# Nanobody design against ferrous iron transport protein A

Target, an archaeal ferrous iron transport protein A: MARIYGSQGALKMTVMSLDVVPEGSEARIVRIGGGRHVIMRLLAMGVTPGSLVRIISNKMHGPVVIEVRSVTIGIGRGIARKILVEVIR

Starting nanobody, numbered sequentially along the chain: EVQLAESGGGLVEPGGSLRLSCAASGRIGSNTILGWGRQAPGKQRELVATITGSGSSNYVDSVKGRFTISRDNAKNTVYLQMNSLKPEDTAVYYCNAQVFITENIYRESWGQGTQVTVSS

Backbone model:
Amino acid sequence: MARIYGSQGALKMTVMSLDVVPEGSEARIVRIGGGRHVIMRLLAMGVTPGSLVRIISNKMHGPVVIEVRSVTIGIGRGIARKILVEVIR
Amino acid sequence: EVQLAESGGGLVEPGGSLRLSCAASGRIGSNTILGWGRQAPGKQRELVATITGSGSSNYVDSVKGRFTISRDNAKNTVYLQMNSLKPEDTAVYYCNAQVFITENIYRESWGQGTQVTVSS
């Protein structure tokens, strides 16, 4: 669990799974969990730790749609639950 | 990446018909679901019709029975036949492609859109 530091001089860190990130948010990939084949596919598409993503659509059902380096990717919720991100804004 | 170009939009009277076409470039295979979405002024874009690589189609209730999606694999083209048009069908219509990498991960592409206006 990320700890929130005091109000001055520390960045507020909010880490959550991709499936609950509100649409319109920007986030950075922290970790990708799940099976080896799924991880390798995501890495090949540019969904890697450290990558910036924008959440295009998340209706809290159906796929989470993200944008990574101008590529739009739909990710099923089971997989999205295993992707941890740091919400930037 | 699939690039999509729509055509066939225009102005039509209520009750009229219009046929939209979308030319797809790039590889279109059995792992690609093609579709049409629309965005009316002040509303979110919504998919209204989809067609799988095997030819299975699905529609939202508001267009069911009036709109027909089809695809011509030889021409790499998807069509939307719109009949019994209503003023509420007025929107920019976008072609859509979802290319599945796995059952649960896909790349999505939208066209630039074509305007359909149904004047009352």

All structures and binding outcomes here were computed, with no affinity measurements behind them.

## CDR3 against the target's helices and strand

Trial 1 made Asn104Gln, Ile105Leu and Tyr106Met in the starting nanobody, which served as the first template (the best design so far). Asn104 had a backbone hydrogen bond with target Gly76, and Ile105 packed on the target's helical Leu42, Met45 and Ile79. Tyr106 lay against target Pro63 and Gly74, bonding backbone to backbone with the latter.

The variant was far inferior by the score. Both backbone bonds survived, and Gln104 added packing on target Gly76 and Ile79 and a hydrogen bond to the Gly78 backbone. However, Leu105 exchanged target Met45 for Ile75, and Met106 lost Pro63. Those losses may have outweighed the gains.

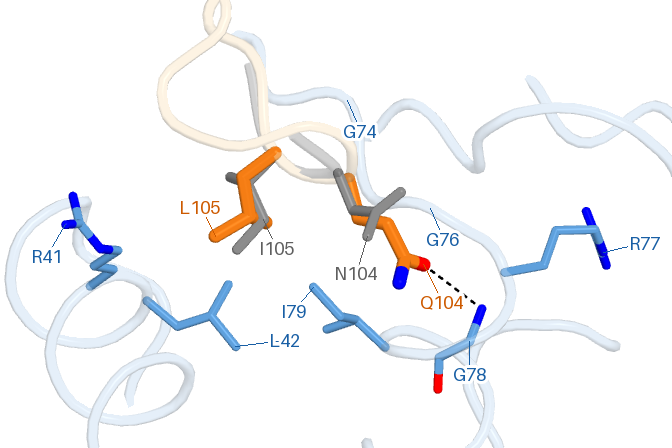
Ile105Leu and Asn104Gln near target Leu42, Gly76 and Ile79, with old side chains gray, new ones orange and target residues blue. Dashes in these pictures mark polar contacts in a single prediction; the text follows the consensus of the predictions, so the two can differ.

Trial 2 combined Tyr106Phe, at the target's Pro63 and Gly74, with Arg107Ile, where the arginine had packed on target Val71. This pair was superior by the score and became the template. Phe106 kept the tyrosine's contacts without its hydroxyl, while Ile107 packed on target Met45. A branched hydrocarbon plausibly suited this nonpolar surface better than a charged side chain, though neither change was tested alone.

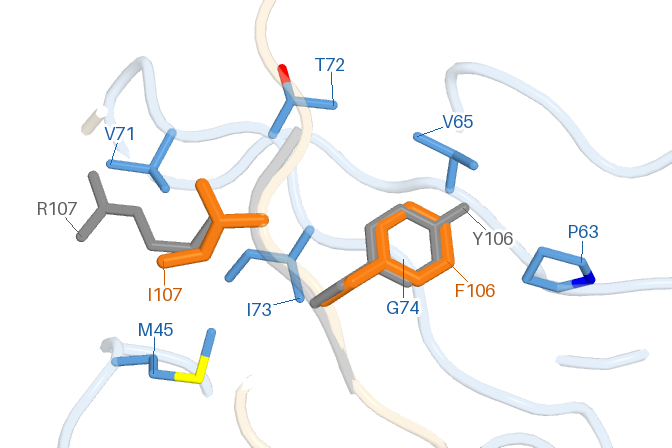
Tyr106Phe and Arg107Ile with target Met45, Pro63, Val71 and Gly74.

## The ring at Pro63 and its neighbours

Trial 3 introduced Ile101Pro, Phe106Tyr and Ile107Lys. Ile101 had only grazed target Arg41 and Met45, Phe106 had covered Pro63 and Gly74, and Ile107 had touched Met45. The result was far inferior by the score, and no reliable binding pose emerged. Tyrosine had been accommodated in the starting design, so the likelier causes were proline constraining the loop or lysine bringing charge beside Met45.

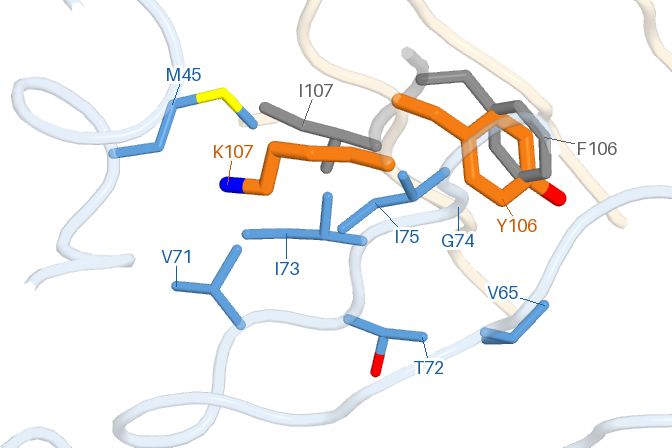
Phe106Tyr and Ile107Lys overlaid on the template's pose, near target Met45, Val71 and Gly74.

Trial 4 paired Phe106Lys with Glu108Lys, replacing the ring on target Pro63 and a glutamate that packed on target Thr72 and bonded to its backbone. By the score it fell far below the template. The nanobody could not be placed with confidence, perhaps because of the missing ring, the reversed charge or both.

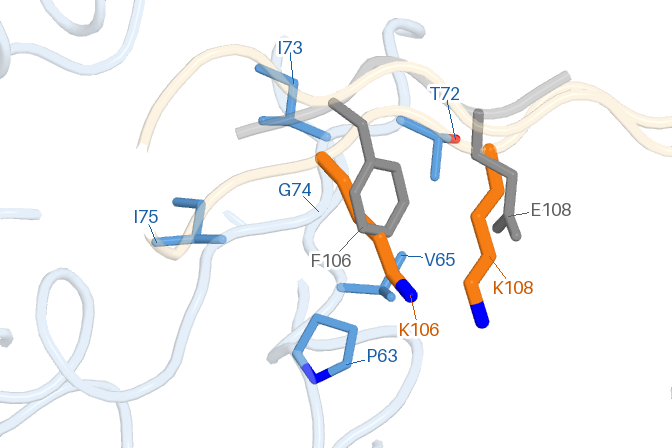
Phe106Lys and Glu108Lys set onto the template's pose, beside target Pro63, Thr72 and Gly74.

In trial 5, Asn104Pro accompanied Phe106Tyr. Asn104 had bonded to target Gly76 and, in this template, packed on Ile79, while Phe106 rested on Pro63 and Gly74. The design was far inferior by the score and lacked a dependable pose. Proline has no backbone NH and restricts the chain's angles, so it may have disrupted the pairing with Gly76.

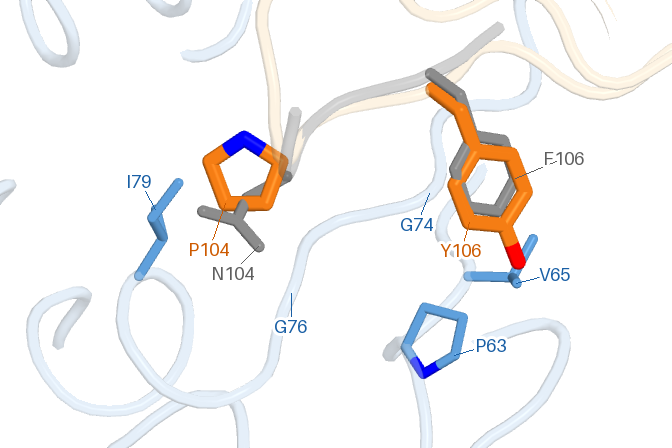
Phe106Tyr and Asn104Pro superimposed on the template's pose, with target Pro63, Gly76 and Ile79.

Trial 6 made Thr102Asp, Ile105Arg and Phe106Leu. The threonine had touched target Arg41, the isoleucine Leu42, Met45 and Ile79, and the phenylalanine Pro63 and Gly74. The score rated it far inferior, and its placement was uncertain. Aspartate might have complemented Arg41, but arginine at 105 probably fitted the hydrophobic patch poorly, and the ring was gone too.

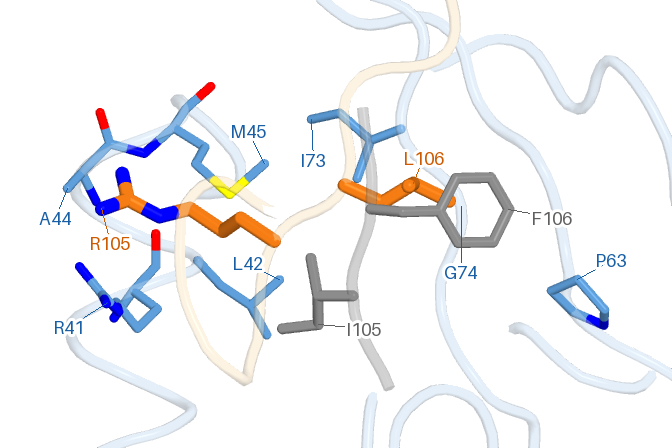
Phe106Leu and Ile105Arg laid onto the template's pose, near target Leu42, Met45 and Pro63.

Trial 7 tried Phe106His and Glu108Asp, at the contacts with target Pro63 and Gly74 and with Thr72, respectively. It proved far inferior by the score, with no trustworthy pose. Histidine is smaller and more polar than phenylalanine, and aspartate is shorter than glutamate. Keeping only an aromatic ring and a negative charge was apparently not enough.

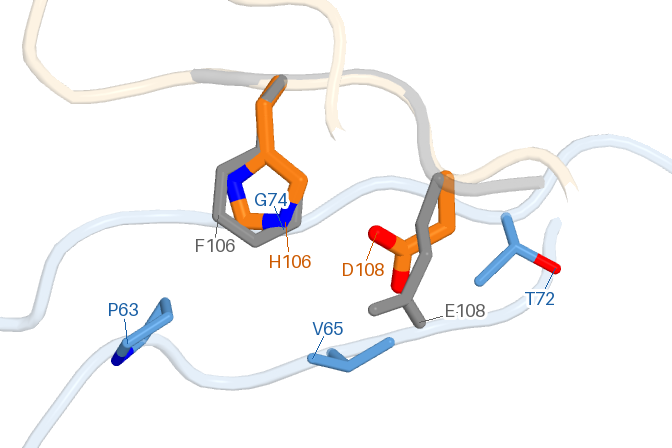
Phe106His and Glu108Asp beside target Pro63, Thr72 and Gly74.

Trial 8 brought together Thr102Arg, Asn104Leu and Phe106Leu, whose original residues touched target Arg41, Gly76 and Ile79, and Pro63 and Gly74, respectively. This variant was far inferior by the score and had no convincing pose. Repulsion between the new arginine and target Arg41 could have contributed, as could either leucine.

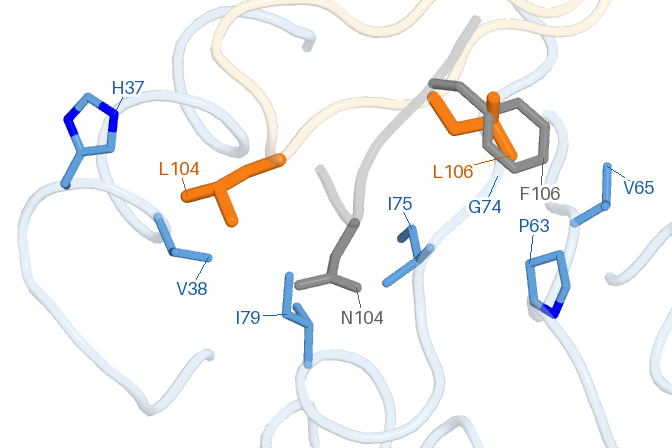
Phe106Leu and Asn104Leu placed on the template's pose, with target Val38, Pro63, Gly74 and Ile79.

## Contacts with Met45 and Thr72

Trial 9 made Ile101Arg and Ile107Leu, replacing a light contact with target Arg41 and Met45 and a steadier one with Met45. By the score, the pair was far inferior. Both new side chains packed on Met45, so the contacts did not explain the drop. Positive charge near target Arg41 and the altered branching at 107 were possible causes.

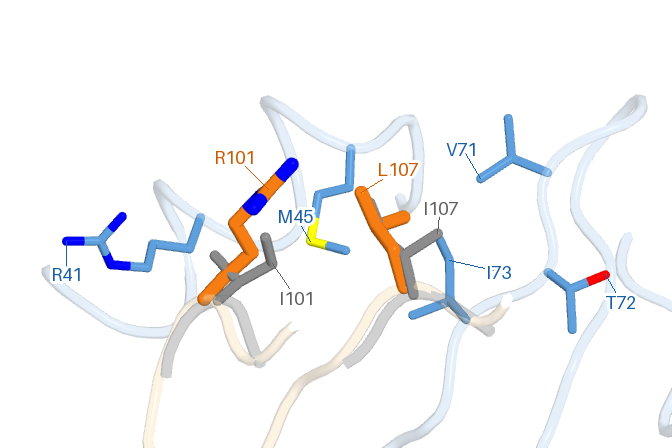
Ile107Leu and Ile101Arg near target Arg41, Met45 and Val71.

Trial 10 substituted Phe106Gln and Glu108Ala for the residues lying on target Pro63 and Gly74 and on Thr72. The outcome was far inferior by the score, and the pose was unresolved. A polar amide and a methyl group probably offered too little packing to support the backbone pairing along the target's strand.

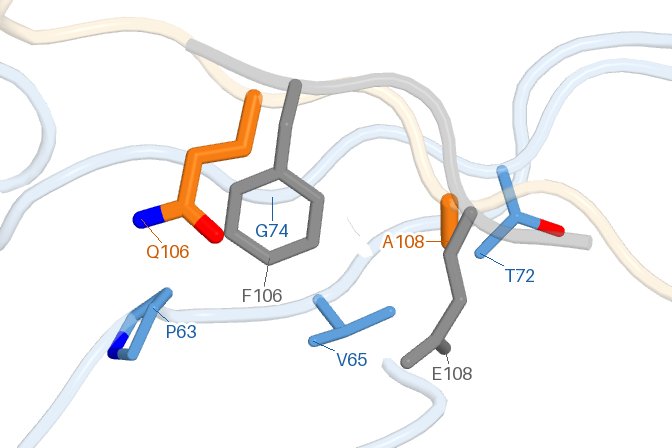
Phe106Gln and Glu108Ala with target Pro63, Thr72 and Gly74.

Trial 11 changed three consecutive residues with Phe106Ile, Ile107Tyr and Glu108Gln. These had contacted target Pro63 and Gly74, Met45, and Thr72 in turn. The design came out far inferior by the score, without a reliable placement. Moving the ring one position along would point it to the opposite face of an extended chain, where it probably could not replace Phe106.

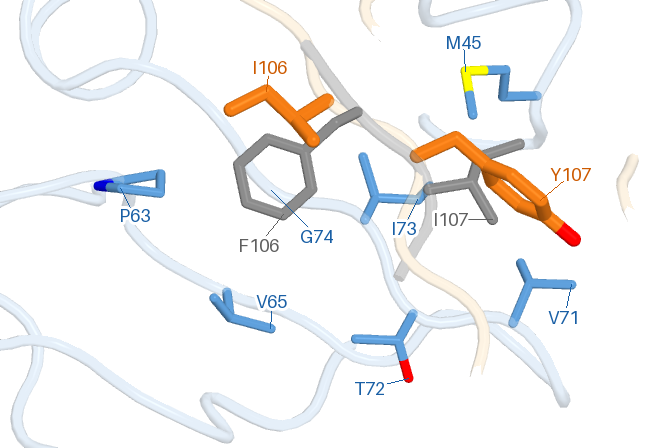
Phe106Ile and Ile107Tyr among target Met45, Pro63, Val71 and Gly74.

## The Gly76 contact and the interface margins

Trial 12 combined Val99Thr, Asn104Asp and Ile107Leu. Val99 had no persistent target contact, Asn104 met target Gly76 and Ile79, and Ile107 met Met45. The variant was inferior by the score. Contacts at all three positions were unchanged, and the binder's framework Gln44 even gained a hydrogen bond to target Glu23, so the reason was unclear. Leu107 was shared with trial 9, which made it a suspect.

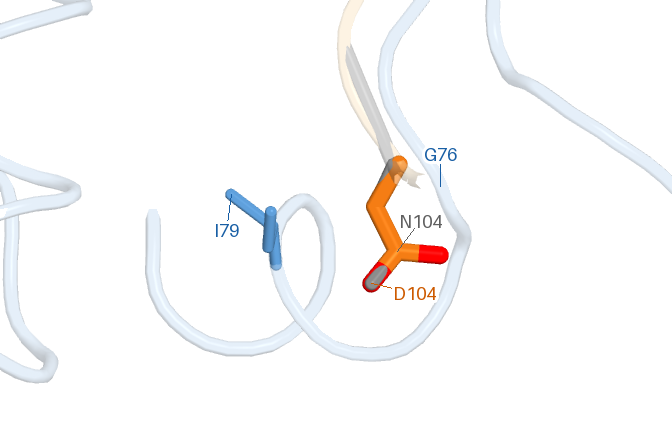
Asn104Asp beside target Gly76 and Ile79.

Trial 13 placed threonines at two backbone-pairing positions through Asn104Thr and Glu108Thr. The old residues had bonded to target Gly76 and Thr72 and packed on Ile79 and Thr72. The score judged this design inferior. Both backbone bonds and the Thr72 packing remained, but Thr104 no longer touched Ile79, which may account for some of the decline.

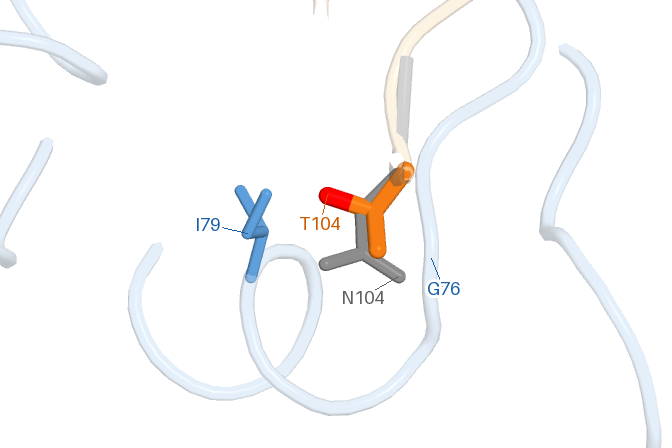
Asn104Thr next to target Gly76 and Ile79.

Trial 14 made Ile33Asn in CDR1, with Gln98Arg and Asn104Asp in CDR3. Of the old residues, only Asn104 steadily touched the target, at Gly76 and Ile79. Superior by the score, this design became the template. Asp104 kept those contacts, Arg98 brushed target Pro63, and Asn33 made no lasting contact. Asp104 had also appeared in the inferior trial 12, so it could not simply be credited. The other two changes may have helped shape the loop.

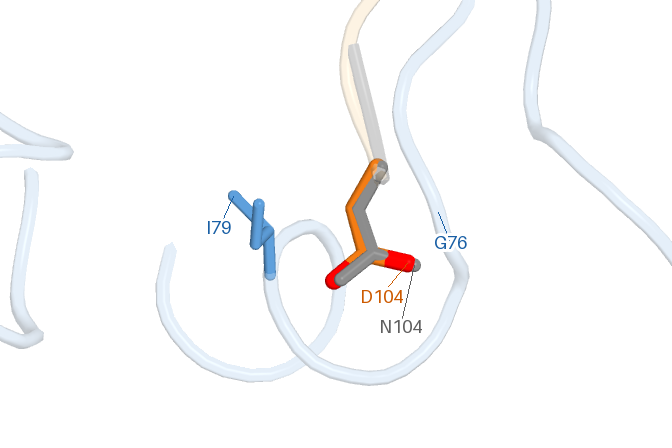
Asn104Asp with target Gly76 and Ile79.

Trial 15 introduced Gly29Ser in CDR1, Gly53Ser in CDR2 and Val99Arg in CDR3, all at positions without steady target contact. The result was superior by the score, and all three were carried into the template. None of the new residues engaged the target consistently either, leaving the gain unexplained by contacts. Replacing flexible glycines may have steadied the nanobody's loops.

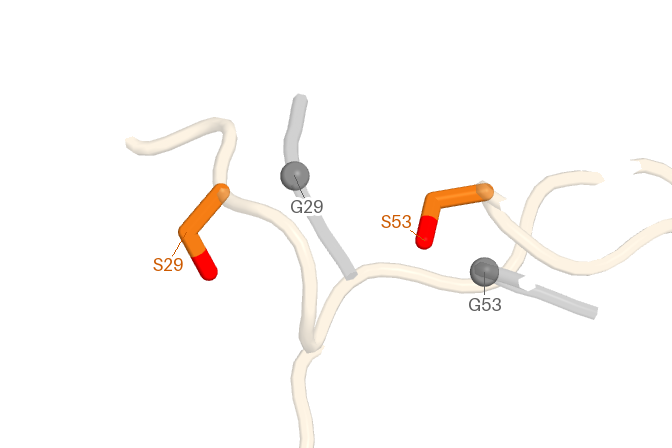
Gly29Ser and Gly53Ser, with no target residue near enough to be drawn.

## The hydrophobic centre of CDR3

Trial 16 made Phe106Leu and Ile107Leu, where the template packed on target Pro63 and Gly74 and on Met45. It was far inferior by the score. Leu106 kept the backbone bond and packing with Gly74 but lost Pro63, as Met106 had in trial 1. Leu107 still touched Met45, although the binder's Ile101 no longer did. Hydrophobicity alone seemed insufficient, and the broad ring probably mattered for reaching Pro63.

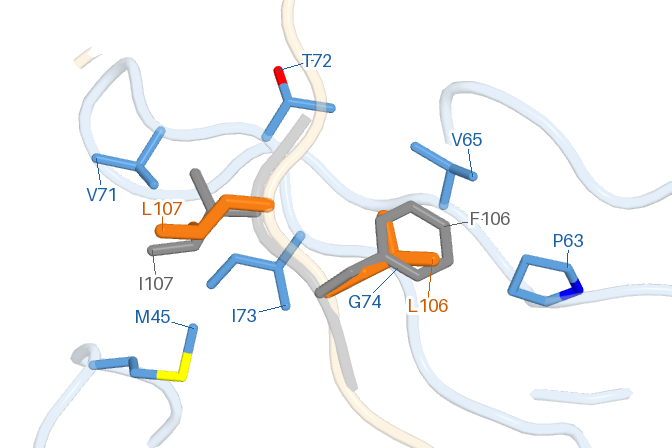
Phe106Leu and Ile107Leu near target Met45, Pro63 and Gly74.

Trial 17 made Ile101Phe, Ile105Val and Ile107Pro. All three isoleucines had packed on target Met45, with Ile101 also touching Arg41 and Ile105 also touching Leu42 and Ile79. By the score the variant was far inferior, and no credible pose was found. Phenylalanine may have crowded the patch, valine may have underfilled it, and proline may have distorted the backbone between two strand-pairing residues.

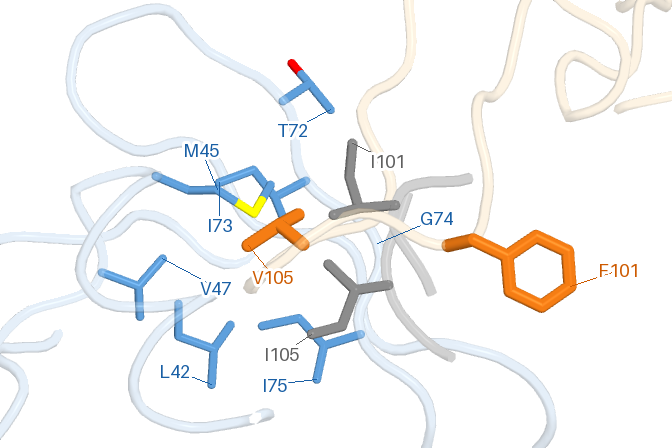
Ile105Val and Ile101Phe overlaid on the template's pose, beside target Leu42, Met45 and Ile75.

## What the target favors

The best design came from trial 15 and was far superior to the start by the score, with a confidently predicted interface. It carried Gly29Ser, Ile33Asn, Gly53Ser, Gln98Arg, Val99Arg, Asn104Asp, Tyr106Phe and Arg107Ile.

Final sequence: EVQLAESGGGLVEPGGSLRLSCAASGRISSNTNLGWGRQAPGKQRELVATITSSGSSNYVDSVKGRFTISRDNAKNTVYLQMNSLKPEDTAVYYCNARRFITEDIFIESWGQGTQVTVSS

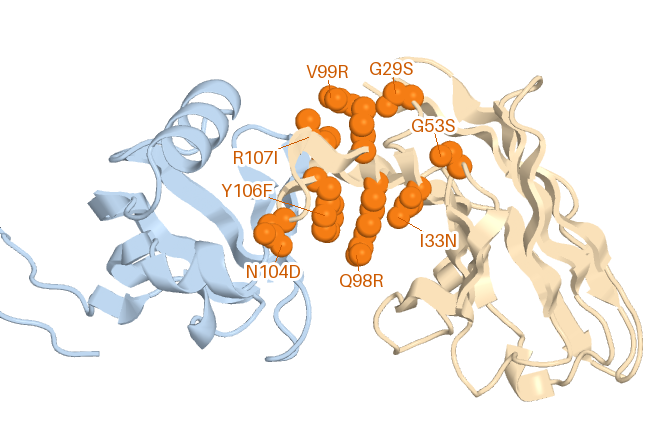
The whole final complex, with the target pale blue, the binder pale orange and side chains that differ from the start as orange spheres.

The predictions favor a CDR3 whose positions 104, 106 and 108 pair through the backbone with target Gly76, Gly74 and Thr72. Those bonds also persisted in inferior designs, so side-chain fit appears to matter as well. Position 106 favors a six-membered aromatic ring over target Pro63, with phenylalanine in the best design. Isoleucines at 101, 105 and 107 gather around target Met45, with 101 extending to Arg41 and 105 to Leu42 and Ile79. Aspartate or asparagine suits 104, glutamate is preferred at 108, and framework Gln44 supplies hydrogen bonds to target Glu23 and Lys59.

Every trial changed several residues, so these preferences remain inferences. The predictions favor exploring the margins while preserving this core, and avoiding proline at 101, 104 or 107, positive charge in place of the three isoleucines, leucine at 107, and loss of the six-membered ring at 106.